Interviewer: How does a nanobody grip a site where aromatic rings and methionines lie among charged side chains and exposed loop backbone? The target is a RidA family protein from Alphaproteobacteria.

Target sequence: MPETRAPENGKAEHRKHRTGSPFEQAAAYSRAVRKGQFVYVSGTTGYDYAAMEMPADVADQARNCLTTIAASLAALDASMSDIVQARYYVTKPEYFETVAPVLAEYLGGIDPAATMIVCDLIRPEMLIEIEVTAQLDQEKA

Starting nanobody: EVQLVESGGGLVQAGESLRLSCAASGSLSDFSIVGWYRQPPGKQREGVAAIFFFGITDYAESVKGRFAISKANAKNTVYLQMNSLRPEDTAVYYCKVLLGTTSYWGQGTQVTVSS

Predicted complex (target, then binder):
Amino acid sequence: MPETRAPENGKAEHRKHRTGSPFEQAAAYSRAVRKGQFVYVSGTTGYDYAAMEMPADVADQARNCLTTIAASLAALDASMSDIVQARYYVTKPEYFETVAPVLAEYLGGIDPAATMIVCDLIRPEMLIEIEVTAQLDQEKA
Amino acid sequence: EVQLVESGGGLVQAGESLRLSCAASGSLSDFSIVGWYRQPPGKQREGVAAIFFFGITDYAESVKGRFAISKANAKNTVYLQMNSLRPEDTAVYYCKVLLGTTSYWGQGTQVTVSS
């Protein structure tokens, strides 16, 4: 259970969200990090590690990515509506047409600044990885 | 197509050990995940132990320190060493692998731990 003690007075928010995934420990990273008004969510793939599954369809992988991202933001008191930048890494250019309806479903109306790149990912079954940065409104800096 | 055959189950007394084996028809190095699930009587199937890609392992809290997963690539076999067995470890144990996006399950092997 994460400790819920308040941050130091007068300092910018700094919290880390870790899911206990063995990858986080092995590669020394967090699922998401909040510093001040910004939340950085680590690159997220379509794996369901608890079920030991990876969907075959890139649209279903994208849904898994966005569902995980939503949960990661919520753990740090942010939401999908706070996303200001998104980067999409796909393994083939034709996947844009397949994932675009999913992106519209989860991010329509939020409309973050976005980049999509075609590249290899670290496993052949990974067809898409999504990285987002969120910015919350703060009363004072 | 991947076939998985579990063996090594049986009846043991609490505190004893068992080693389960899962022989695979494919190359273990091609699987992104290999692991063991169990289904206790009257309960849903639950994860026990897994080896993920890059050799990273994970265990259910209830078995940490008592169970060890390993694999022998030369034999295409995954193992589950179960030490200090308890009656609550009684279950059908299933081997599972993920090849790409396709999961394969074994038929299961019964482990019964008596007091």

Designer: It has to cover greasy surfaces while finding partners for the polar groups it buries. All structures and outcomes here are model predictions, untested by experiment. Numbering is sequential along each chain, with no antibody scheme.

Interviewer: Is binding preserved, improved, or reduced following L98I in CDR3?

Designer: Reduced, by prediction. Binder Leu98 rests against target Tyr47 and Glu53. Isoleucine branches nearer the backbone, but the variant has no reliable modelled placement, so contacts cannot explain the decline.

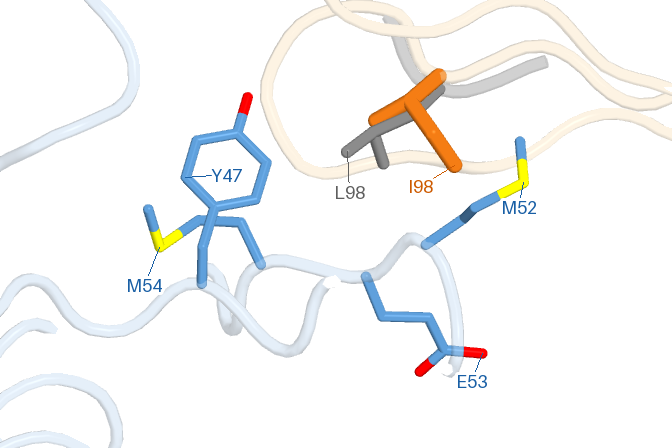
L98I, with the old side chain gray, the new one orange, and target Tyr47, Met52, Glu53 and Met54 blue. Throughout, dashed lines are the polar contacts of just the one model drawn; only those that persist from model to model count as bonds in the text.

Interviewer: Should I expect L98V to boost binding?

Designer: No, expect a decline. Valine branches like isoleucine and is shorter, and again no dependable arrangement emerges. The starting design remains the running best.

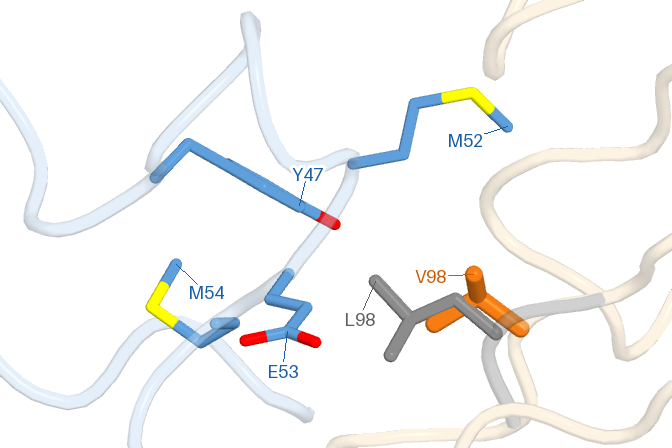
L98V beside target Tyr47, Met52, Glu53 and Met54.

Interviewer: Is D58N, in CDR2, a downgrade from the running best?

Designer: No, a predicted upgrade, and it carries forward. Binder Asp58 lies against target Pro22, whereas Asn58 hydrogen-bonds to the backbone of target Tyr49, plausibly helped by the amide's ability to donate a hydrogen bond. The whole binder also shifts. Its Ser32 gains a hydrogen bond to target Arg123, its Tyr37 trades the backbone of target Ala50 for that of Met52, and its Lys96 releases target Ala51. The benefit may therefore be spread across the interface.

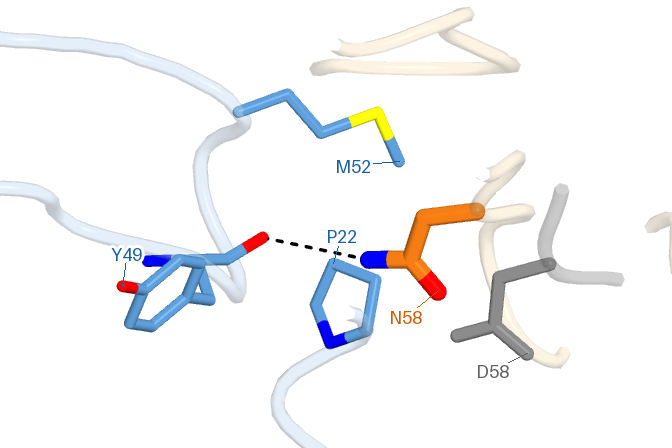
D58N with target Pro22, Tyr49 and Met52.

Interviewer: What happens when this new running best carries L98I?

Designer: Predicted binding stays about level, so leucine remains. After the shift, binder Leu98 sits against target Glu125, while isoleucine only grazes target Met54. Binder Ser32 also loses its hydrogen bonds to target Arg123 and Glu125, with no evident penalty. The cost of a substitution apparently depends on the surrounding design.

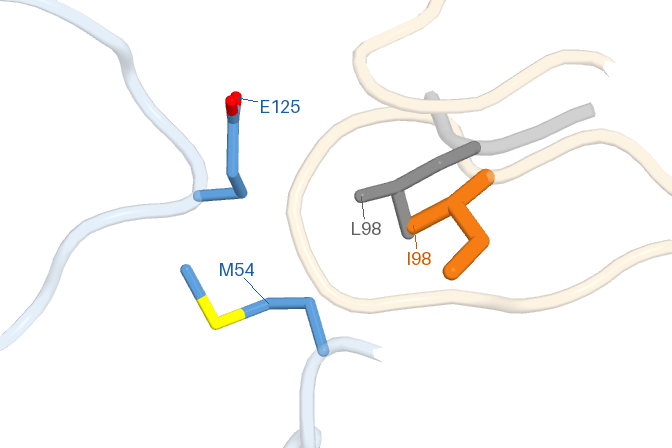
L98I near target Met54 and Glu125.

Interviewer: Does T57K in CDR2 preserve, improve, or reduce binding?

Designer: It improves predicted binding and is kept. Threonine and lysine both merely brush target Pro22, so the contacts leave the gain unexplained.

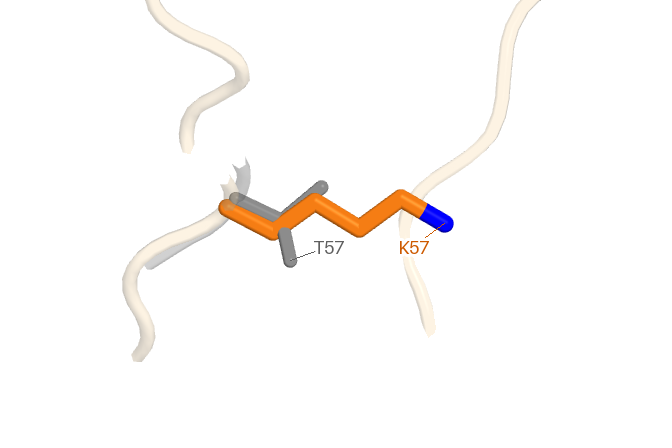
The binder's T57K substitution in close-up.

Interviewer: Should I expect a boost from V34I in CDR1?

Designer: No, expect essentially no change. Neither side chain holds a lasting contact with the target. Binder Phe52 loses touch with target Phe23 at no apparent cost, and valine stays.

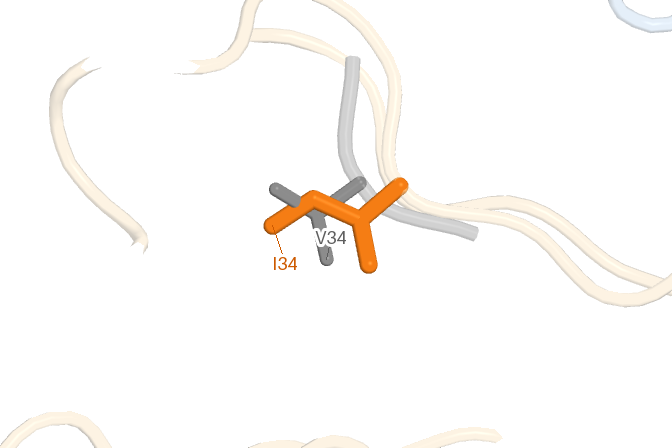
The binder's V34I substitution in close-up.

Interviewer: Should N58H be considered a downgrade?

Designer: No, essentially a lateral move in the predictions. Histidine leans on target Tyr49 in place of asparagine's backbone hydrogen bond, so packing may make up for the lost bond. Both residues engage that tyrosine, which the original aspartate does not. Binder Asn58 is retained.

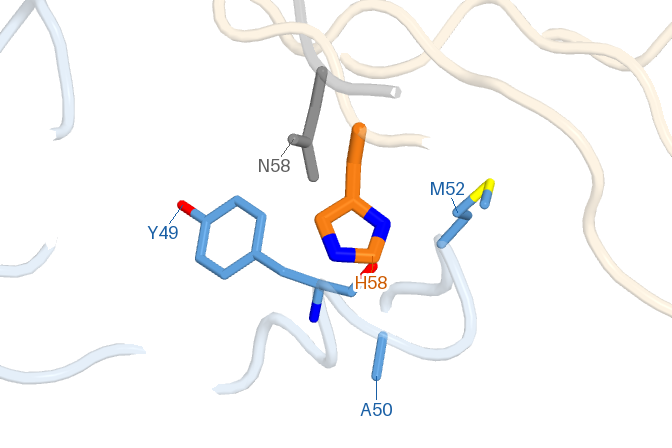
N58H with target Tyr49, Ala50 and Met52.

Interviewer: What happens when the binder carries A50V in CDR2?

Designer: Modelled binding probably deteriorates, so alanine stays. Both residues touch target Met52, but with valine, binder Phe52 loses that methionine, and binder Ser32 and Ile33 lose their packing against target Glu125 and Glu53, respectively. The extra bulk may displace its neighbours.

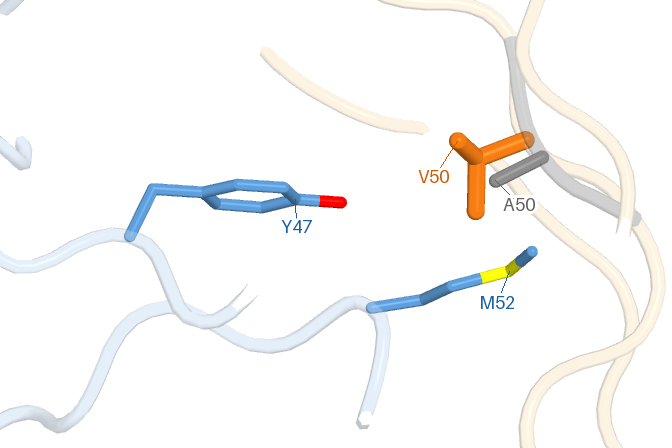
A50V beside target Tyr47 and Met52.

Interviewer: Is binding preserved, improved, or reduced following F53N in CDR2?

Designer: Reduced, by prediction. Binder Phe53 nestles among target Phe23, Tyr47, Ile122, Arg123 and Met126. Asparagine hydrogen-bonds to that tyrosine and touches the arginine, but gives up the rest. Despite new contacts elsewhere, including a bond from the backbone of binder Asp30 to target Arg123, a small amide seems a poor replacement for a ring in this largely hydrophobic pocket. Phenylalanine stays.

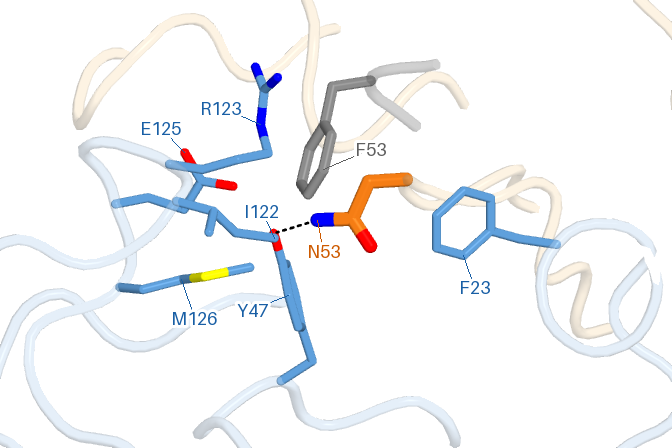
F53N among target Phe23, Tyr47, Ile122, Arg123 and Met126.

Interviewer: Should I expect L98R to boost binding?

Designer: No, expect a steep decline. Binder Leu98 now contacts target Met54 and Glu125. Arginine keeps both and adds hydrogen bonds to the backbone of target Met54 and Pro55, while binder Ser32 loses its bonds to target Arg123 and Glu125. Those also vanish in the tolerated L98I variant, so the cost of accommodating a long, charged side chain is a likelier reason. Leucine is retained.

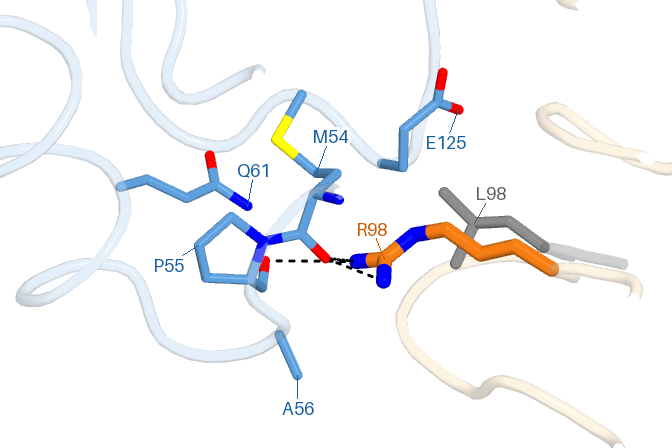
L98R with target Met54, Pro55, Ala56 and Glu125.

Interviewer: Would G55D in CDR2 be a downgrade from the running best?

Designer: No, a computed upgrade, and it joins D58N and T57K. Neither glycine nor aspartate contacts the target consistently, although binder Thr101, over in CDR3, gains packing against target Glu125. An indirect effect through loop shape is possible, but the contacts do not establish it.

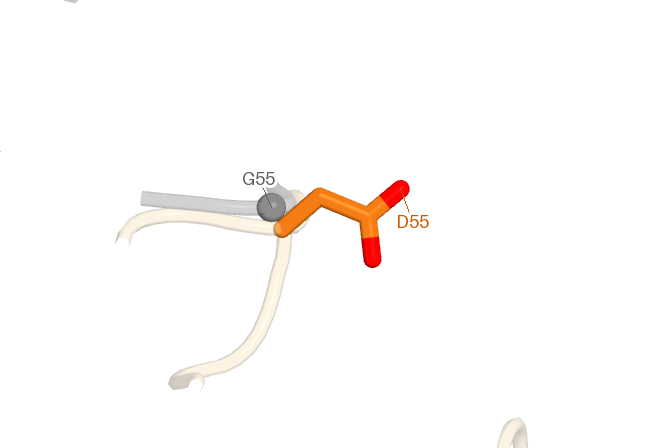
The binder's G55D substitution in close-up.

Interviewer: What happens to binding with T101H?

Designer: It is predicted to deteriorate, so threonine stays. Binder Thr101 fits against target Ala56, Glu125 and Leu127, while histidine keeps only the glutamate. The ring may be too large to settle into the same space.

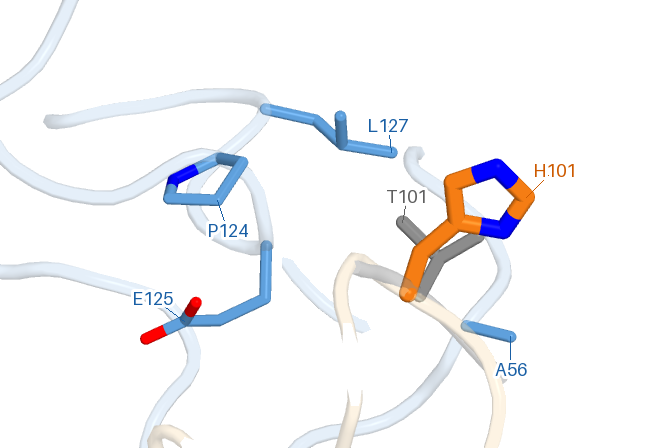
T101H near target Ala56, Pro124, Glu125 and Leu127.

Interviewer: Does F31W in CDR1 leave binding preserved, improved, or reduced?

Designer: Reduced in the model, and it is dropped. Binder Phe31 skims target Arg123, whereas tryptophan finds no stable partner. The binder shifts: its Tyr37 returns from the backbone of target Met52 to that of target Ala50, and its own Ala50 loses the methionine. A larger ring at the edge may thus disturb the centre.

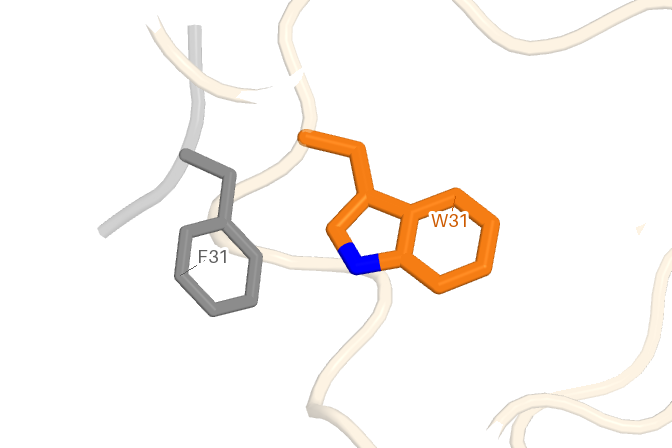
The binder's F31W substitution in close-up.

Interviewer: Is a boost likely from G100R in CDR3?

Designer: No, expect a large decline. Binder Gly100 lightly touches target Pro124 and Glu125. Arginine presses against the proline but forms no salt bridge with the glutamate. Other contacts rearrange, with binder Tyr37 again losing its bond to target Met52 and binder Phe52 leaving target Tyr47. Glycine stays, and its small size or backbone freedom may be what suits this loop.

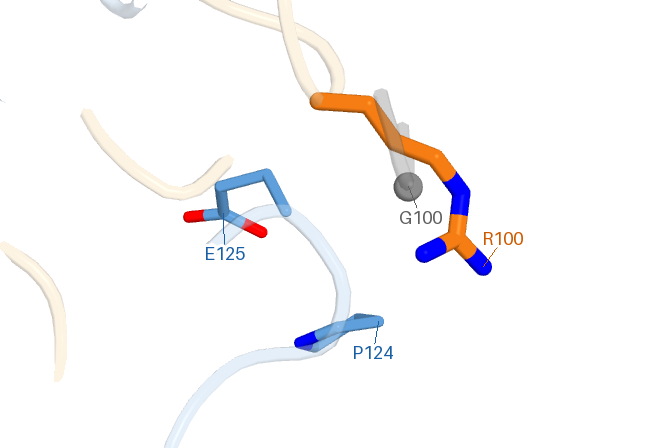
G100R beside target Pro124 and Glu125.

Interviewer: Should I count I33Q in CDR1 as a downgrade?

Designer: Yes, a large predicted downgrade. Binder Ile33 lies against target Tyr47 and Glu53. Glutamine hydrogen-bonds to that tyrosine and the backbone of target Met52, but binder Phe53 and Phe52 lose their respective contacts with those residues. The new bonds probably fail to repay the lost packing and the cost of stripping water from an amide.

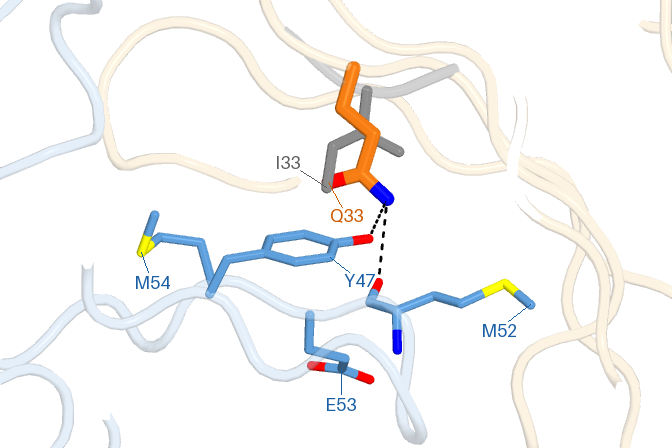
I33Q with target Tyr47, Met52, Glu53 and Met54.

Interviewer: Which design is best overall?

Designer: The one carrying G55D, T57K and D58N. It is predicted to bind far better than the start, with moderate confidence in its interface.

Final nanobody: EVQLVESGGGLVQAGESLRLSCAASGSLSDFSIVGWYRQPPGKQREGVAAIFFFDIKNYAESVKGRFAISKANAKNTVYLQMNSLRPEDTAVYYCKVLLGTTSYWGQGTQVTVSS

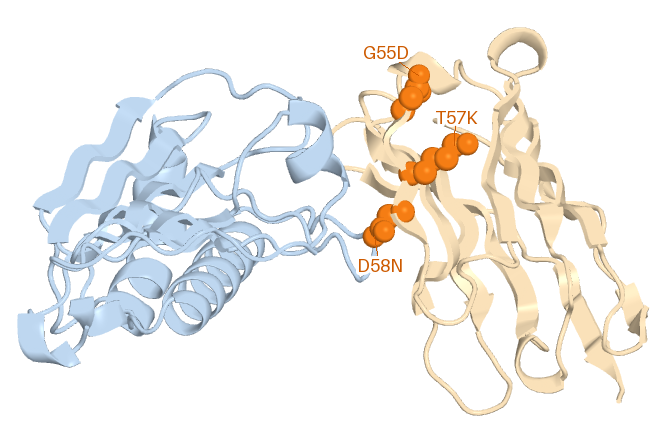
The final complex, with the target pale blue, the binder pale orange, and the G55D, T57K and D58N side chains as orange spheres.

Interviewer: So what does this target want from a binder?

Designer: The predictions favor a hydrophobic centre. Binder Phe52, Phe53 and Ile33 meet at target Tyr47, binder Ile56 covers target Pro22, Phe23 and Ala26, and a small binder Ala50 sits against target Met52. Around these, binder Ser32 hydrogen-bonds to target Arg123 and Glu125, binder Tyr37 bonds to the backbone of target Met52, and binder Lys96 forms a salt bridge with target Glu53. The case for binder positions 32, 37, 52, 56 and 96 rests on modelled contacts alone, since no variant changes them.

In the binder's CDR2, the predictions favor asparagine or histidine at 58, facing target Tyr49, along with Asp55 and Lys57, whose benefits remain unexplained. In CDR3, they favor Leu98, with isoleucine tolerated once Asn58 is present, and the compact Gly100 and Thr101. They disfavor amides at binder positions 33 and 53, arginine at 98 or 100, and added bulk at 31, 50 or 101. A new hydrogen bond alone does not signal better predicted binding, so check what it displaces.